# Side-chain replacements in a nanobody directed at a bacterial nitroreductase domain-containing protein

The target was a bacterial nitroreductase domain-containing protein: MTVEAALANRRSVRDYTDKPLAVSQISQLLWAAQGITHKEERRPAPSAGALYPLEVHLIAGNVEGIKAGAYRYDPKSHSLSLSAAGDFRGKIAADALAQEWIAEASVILAFTGVASRMTPKYGVRSDRYITQESGHAAQNVLLQAVALGLGAVPVGAFRDDGLKRTLRLGEDEAPLYLVPVGYEKR

The starting nanobody, numbered sequentially like the target, was: QVQLVESGGGSVQPGGSLRLSCVVSGYTSSIRSTGWFRQVPGKGLEWVSGIRTDRGRAYYADSVKGRFTISQDNAKNTVYLQMNSLKPEDTAMYYCAARRYIRDSGSIIDYWGKGTQVTVSS

The predicted pose of the binder on its target:
């Protein structure tokens, strides 16, 4: 699929089937978000000063071959580490102002930011840059989803303290964006 | 147009039960969920529970989980909220709401009933 086709076909999708995602589709979505694309550890989305303050979490609910759980993505090894077992999609939907359609997605990618990685260099500008970077990475996921025949949409409306508890985030890590992904219900 | 009519509200003592009903009528194609919100005077609207009408999957706010049960009867186009172990803090106006998914735009449209009062007091 060309970039032009992905841009033209991208839609906000909030109604999903129960069809499970494949592990290969998850792998491509995570790679598009924060994968390593170069021997010097560049990623598909740019980062100010190459500091990469973003973390990517996968909330897996309906994926063939992956148990339901909250996972953290490691770009260097291209792997997932289990943070918590169980289906957290319902809790995420509740944290996202009771938008229950979010819990119907096969997976939810969550972008978080670690501001301390940037503040030594960029000071007060760090929050703006991190937020901009989450937009870049989320858009990459949206375009990759189109190329995979999947539907997605970014979600910015949520309670930060709820998501921090659900994702077990430390004090230095703030939630930025959610991207539910699934097969569109036609 | 979609119309929602709530019933089943009333007064009950703490620990009691009530069953709310919401009859959904009109152009109901692409309605994907029906649920309940409540409002205490002087406070904001609080989501209580919802059911995916196409799948029957139910969701609950933490404040009511284990005490309230949402269900549907598709033959009657009706959604029910069984409220058990009622507490004074459950006192509110309860509104039924339905969500329509608009495939072409990706938009979600909410339709609301007029509400039914639930009062839990000694």

All structures and binding effects described here, however plausible, were computed rather than measured.

## 1. Binder Arg32 and Tyr101

Replacing arginine 32 with asparagine and tyrosine 101 with arginine gave a far less stable predicted interface than that of the template, the best design so far. Arg32 in CDR1 had formed a salt bridge with target Asp15, while Tyr101 in CDR3 lay against target Arg14 and Asp15. The variant could not be placed reliably, perhaps because it removed one positive charge from Asp15 and set another beside Arg14.

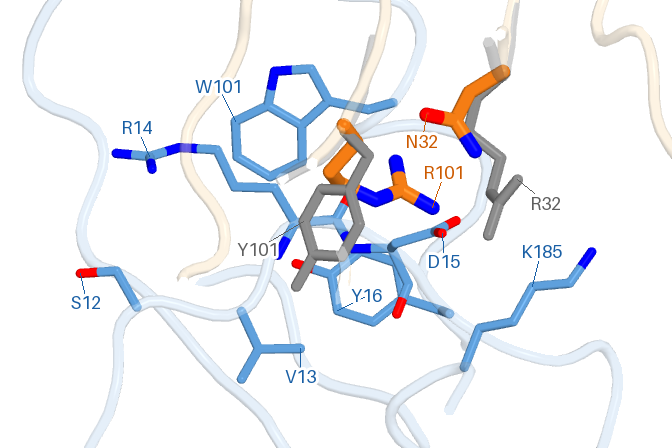
Arginine 32 to asparagine and tyrosine 101 to arginine, overlaid on the template's pose near target Arg14 and Asp15, with old side chains gray, new ones orange and target residues blue. These views use one predicted model apiece and draw its polar contacts as dashes; the text counts only contacts that most of the models share.

## 2. Binder Arg32 and Arg52

Arginine 32 to glycine with arginine 52 to histidine was a large predicted regression. Arg52 in CDR2 had shared target Asp15 with Arg32 and rested against target Glu104. Neither glycine nor a mostly neutral histidine is suited to salt bridging, which may explain why no dependable binding mode emerged.

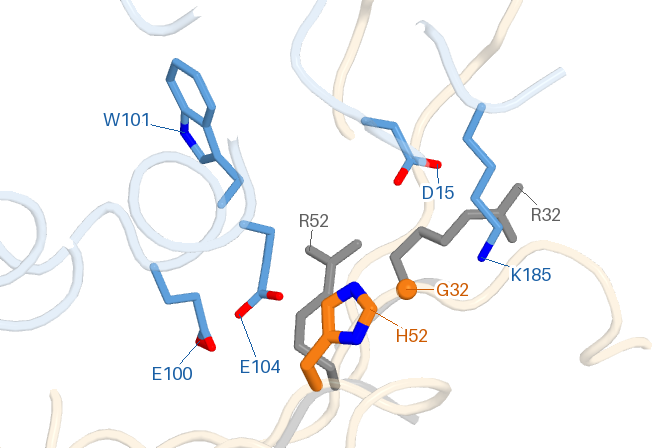
Arginine 32 to glycine and arginine 52 to histidine, near target Asp15 and Glu104.

## 3. Binder Arg32 and Ile108

With arginine 32 changed to lysine and isoleucine 108 to aspartate, computed affinity fell sharply, and the pose became uncertain. Lysine kept the charge that had paired with target Asp15. Aspartate, however, put a carboxylate where Ile108 in CDR3 had covered target Arg14 and Trp101, a probable cost beside an aromatic ring.

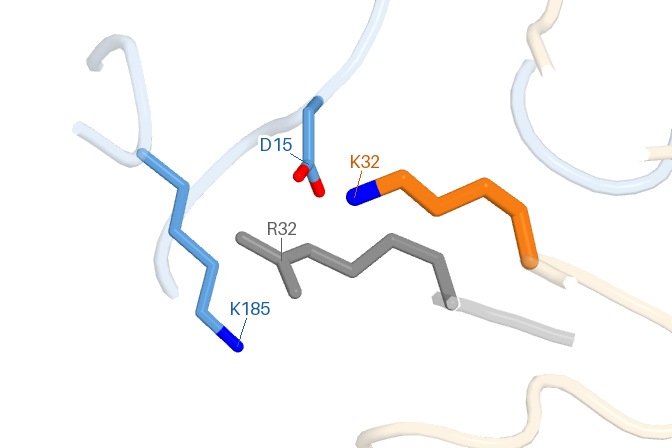
Arginine 32 to lysine, near target Asp15 and Lys185.

## 4. Binder Tyr59 and Ile108

Tyrosine 59 to glutamate and isoleucine 108 to threonine made a much worse predicted binder. Tyr59 in CDR2 had lain against target Glu100 and Ala103 and hydrogen-bonded to target Glu104. No pose was convincing, but this acidic patch would probably repel glutamate, and threonine offered target Trp101 less nonpolar surface.

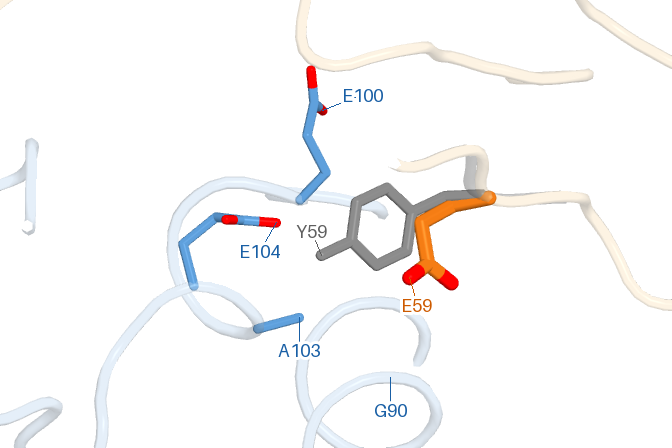
Tyrosine 59 to glutamate, overlaid on the template's pose near target Glu100, Ala103 and Glu104.

## 5. Binder Arg103 and Gly106

After arginine 103 became lysine and glycine 106 became asparagine, the modelled interface was far less stable, with no trustworthy orientation. Lysine preserved the like charge that Arg103 had held against target Arg186. The backbone of Gly106 had hydrogen-bonded to target Arg14, an approach that a side chain might have hindered.

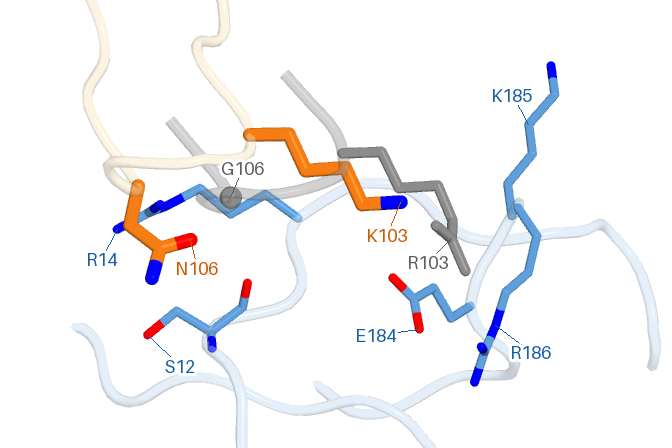
Arginine 103 to lysine and glycine 106 to asparagine, near target Arg14 and Arg186.

## 6. Binder Arg99 and Tyr101

Changing both arginine 99 and tyrosine 101 to histidine was a major predicted setback, and the complex could not be modelled reliably. Histidine probably lacked the reach and charge for the salt bridge between Arg99 in CDR3 and target Glu100. At position 101 it offered target Arg14 and Asp15 a smaller ring.

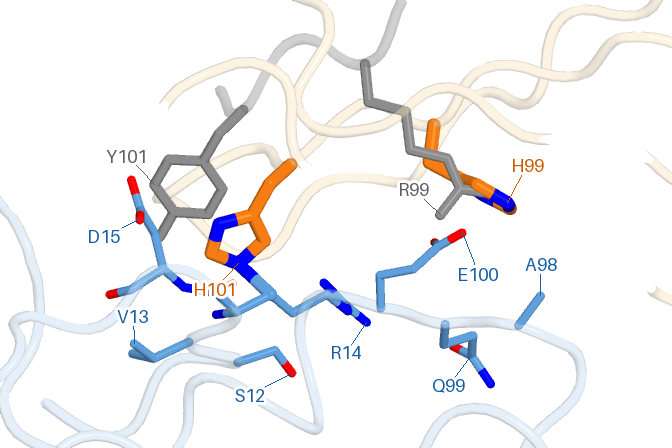
Arginine 99 and tyrosine 101 to histidine, near target Arg14, Asp15 and Glu100.

## 7. Binder Gly50 and Asp104

With glycine 50 changed to asparagine and aspartate 104 to glutamate, predicted affinity rose sharply. Gly50 in CDR2 had made no lasting contact, whereas Asn50 rested against target Glu100, and binder Arg52 gained a salt bridge to that same residue. Binder position 104 had no steady contact before or after. Filling the space beside Glu100 was thus the likelier cause, although it was not tested alone. This variant became the template.

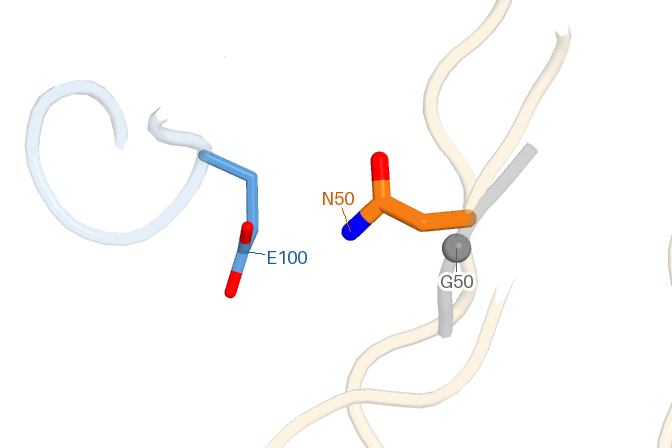
Glycine 50 to asparagine, beside target Glu100.

## 8. Binder Arg52 and Ile108

Arginine 52 to lysine with isoleucine 108 to serine gave a far poorer predicted binder, without a credible pose. Arg52 had bridged target Asp15 and Glu100, an arrangement that probably suited its broad guanidinium better than lysine's single amino group. Serine would also have left target Arg14 and Trp101 largely uncovered.

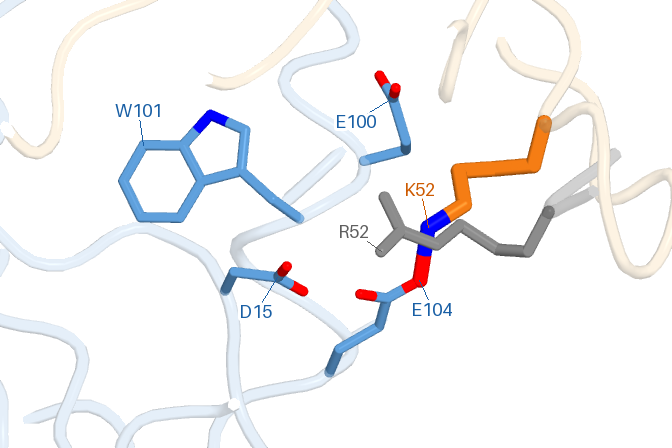
Arginine 52 to lysine, near target Asp15, Glu100 and Glu104.

## 9. Binder Asn50 and Arg52

Replacing asparagine 50 with alanine and arginine 52 with histidine greatly destabilised the modelled interface. Ala50 still touched target Glu100, but His52 kept only the contact with target Glu104, losing the salt bridges to Asp15 and Glu100. Binder Arg55 also lost its salt bridge to target Asp18. The contacts pointed mainly to position 52.

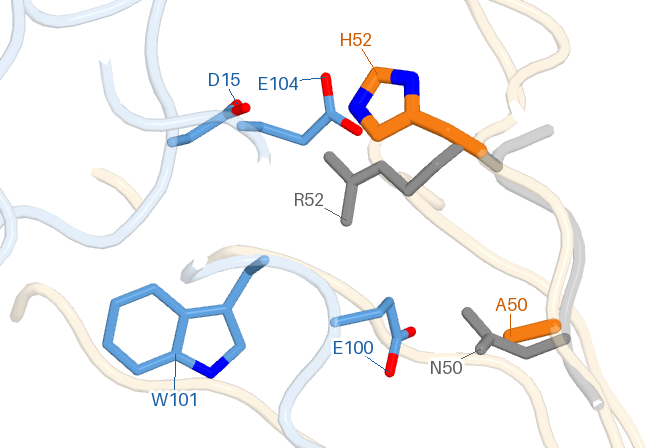
Asparagine 50 to alanine and arginine 52 to histidine, near target Asp15, Glu100 and Glu104.

## 10. Binder Asp54 and Arg55

Changing both aspartate 54 and arginine 55 to serine was a predicted improvement. In CDR2, Ser54 replaced a salt bridge to target Lys185 with a hydrogen bond. Ser55 merely grazed target Glu104, giving up the arginine's salt bridges to target Asp18 and Glu104 and its hydrogen bond to the target Tyr16 backbone.

In return, neither position 55 nor binder Arg32 now held a positive charge near Lys185, and binder Arg52 came to rest on target Trp101. Relieved repulsion and closer packing may have outweighed the losses. Both serines were carried forward.

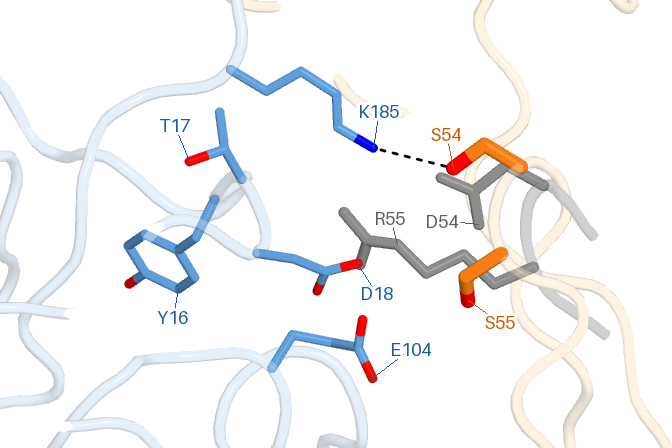
Aspartate 54 and arginine 55 to serine, near target Asp18, Glu104 and Lys185.

## 11. Binder Asn50 and Ser107

With asparagine 50 changed to glycine and serine 107 to tryptophan, computed affinity dropped steeply. Gly50 scarcely reached target Glu100, and binder Arg52 lost its packing and salt bridge there, suggesting that a side chain at position 50 supported that pairing. Trp107 in CDR3, despite its bulk, only brushed target Arg14, as serine had.

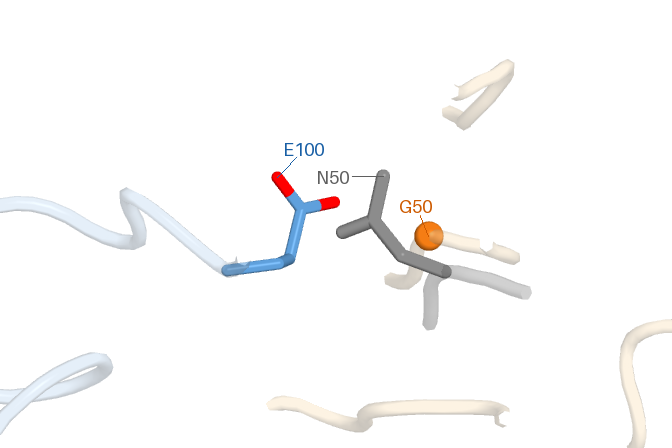
Asparagine 50 to glycine, beside target Glu100.

## 12. Binder Ser33 and Gly106

Serine 33 to aspartate with glycine 106 to lysine yielded a much weaker predicted binder that could not be positioned reliably. Ser33 in CDR1 had hydrogen-bonded to target Glu100, and Gly106 to target Arg14. Each replacement probably brought a like charge to its former partner.

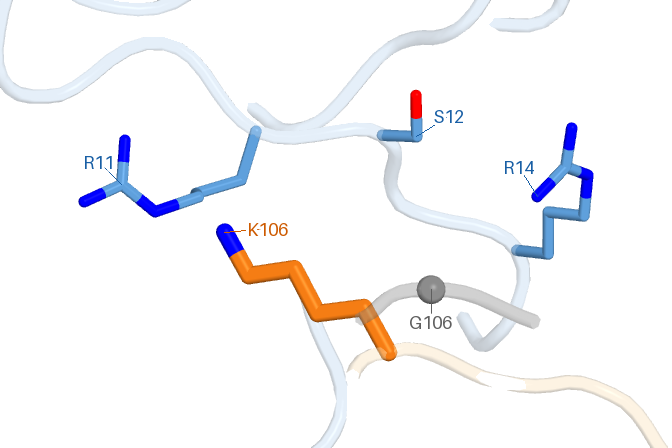
Glycine 106 to lysine, overlaid on the template's pose near target Ser12 and Arg14.

## 13. Binder Asn50 and Ser54

After asparagine 50 became glycine and serine 54 became aspartate, the predicted interface was less stable. Asp54 regained its salt bridge to target Lys185, but Gly50 again made little contact with target Glu100, and binder Arg52 again disengaged from it. The restored ion pair apparently did not compensate.

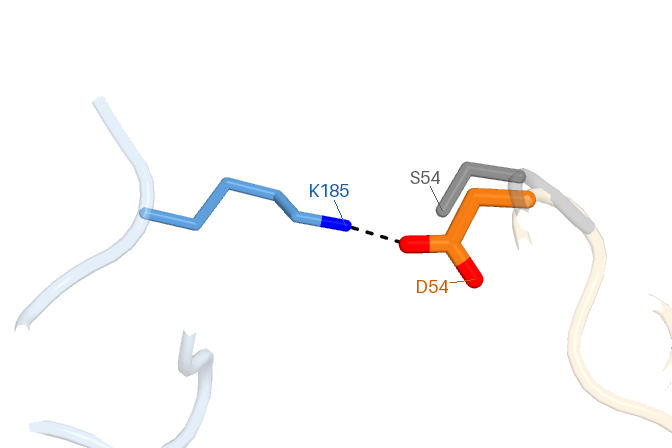
Serine 54 to aspartate, beside target Lys185.

## 14. Binder Arg99 and Tyr101

Arginine 99 to leucine with tyrosine 101 to tryptophan was a large computed regression, leaving the pose in doubt. Leucine could supply neither the salt bridge to target Glu100 nor the side-chain hydrogen bonding suited to the target Ala98 backbone. The bulkier tryptophan may also have disturbed the hydrogen bond that Tyr101 now made to the target Arg14 backbone.

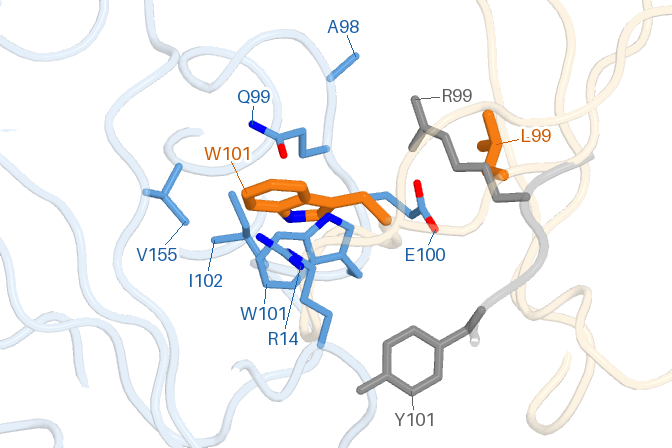
Arginine 99 to leucine and tyrosine 101 to tryptophan, overlaid on the template's pose near target Arg14, Ala98 and Glu100.

## 15. Binder Asn50 and Ile108

With asparagine 50 changed to threonine and isoleucine 108 to tyrosine, predicted affinity rose. Thr50 maintained the contact with target Glu100. Tyr108 covered target Arg14 and Trp101, as isoleucine had, and added a hydrogen bond to the Arg14 backbone. That bond was a plausible source of the gain, though the replacements were not separated. Both entered the template.

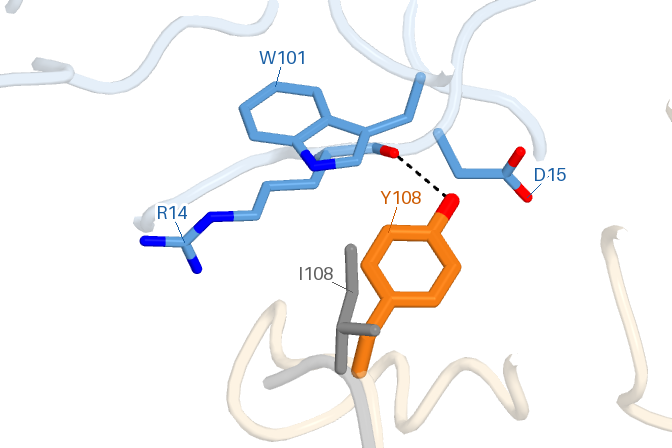
Isoleucine 108 to tyrosine, near target Arg14, Asp15 and Trp101.

## 16. Binder Arg99 and Gly106

Arginine 99 to asparagine with glycine 106 to tyrosine produced a far worse predicted binder of uncertain orientation. Asparagine, short and neutral, could not sustain the salt bridge to target Glu100. Tyrosine may have crowded the backbone contact that glycine had made with target Arg14.

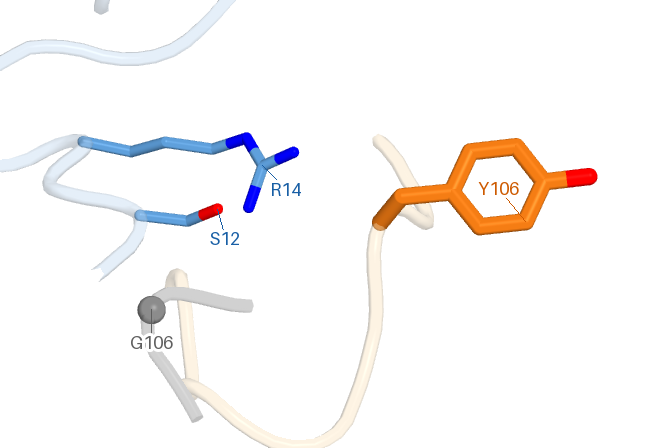
Glycine 106 to tyrosine, overlaid on the template's pose near target Ser12 and Arg14.

## 17. Binder Arg99 and Tyr108

Replacing arginine 99 with tyrosine and tyrosine 108 with phenylalanine left the modelled interface far less stable, with no reliable pose. Position 99 again lost the charge that paired with target Glu100. Phenylalanine kept the ring but lacked the hydroxyl that had presumably bonded to the target Arg14 backbone. Either loss could have been responsible.

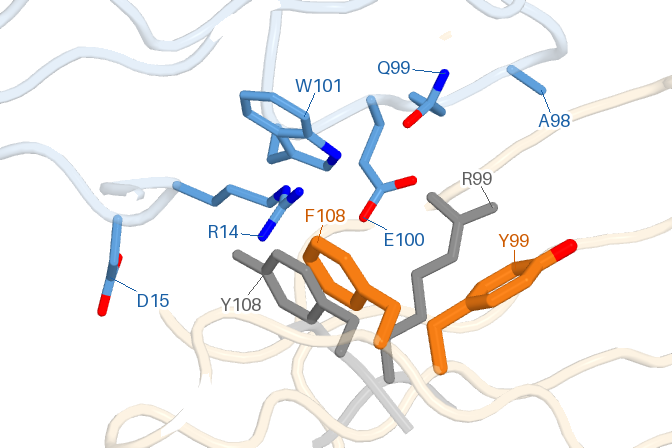
Arginine 99 to tyrosine and tyrosine 108 to phenylalanine, near target Arg14, Glu100 and Trp101.

## The final design and the preferences of the target

The best design came from step 15 and carried Thr50, Ser54, Ser55, Glu104 and Tyr108. It was predicted to bind far better than the starting nanobody, through a confidently modelled interface.

Its sequence was: QVQLVESGGGSVQPGGSLRLSCVVSGYTSSIRSTGWFRQVPGKGLEWVSTIRTSSGRAYYADSVKGRFTISQDNAKNTVYLQMNSLKPEDTAMYYCAARRYIRESGSYIDYWGKGTQVTVSS

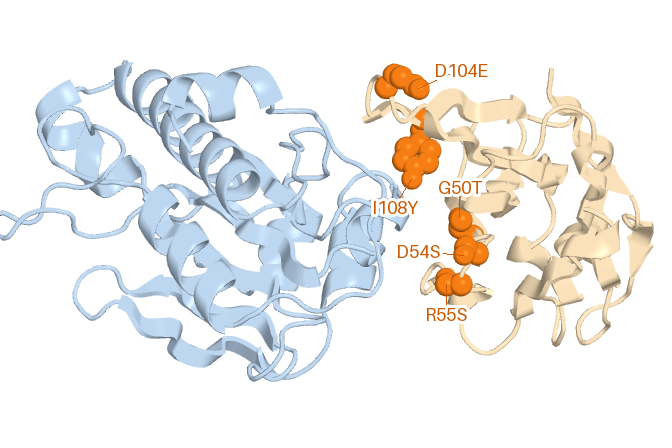
The final complex, with the target pale blue, the binder pale orange and side chains differing from the start as orange spheres.

Because replacements always came in pairs, preferences at single positions remained inferences. The predictions favored arginines facing the target's acidic residues: binder Arg32 at Asp15, Arg52 between Asp15 and Glu100, and Arg99 at Glu100. Binder Arg57, never varied, paired with target Asp18 and Glu104. Around target Glu100, they favored neutral polar groups, namely binder Ser33, Tyr59 and a threonine or asparagine at position 50. At target Arg14, they favored binder Tyr101 and Tyr108, which combined packing with hydrogen bonds to the target backbone, together with Gly106. Near target Lys185, serines at binder positions 54 and 55 were preferred to the original charged pair.

The predictions disfavored replacing binder Arg32, Arg52 or Arg99, returning position 50 to glycine, and adding a side chain at position 106. They also argued against acidic residues beside target Glu100, added positive charge beside target Arg14, and small polar residues against target Trp101.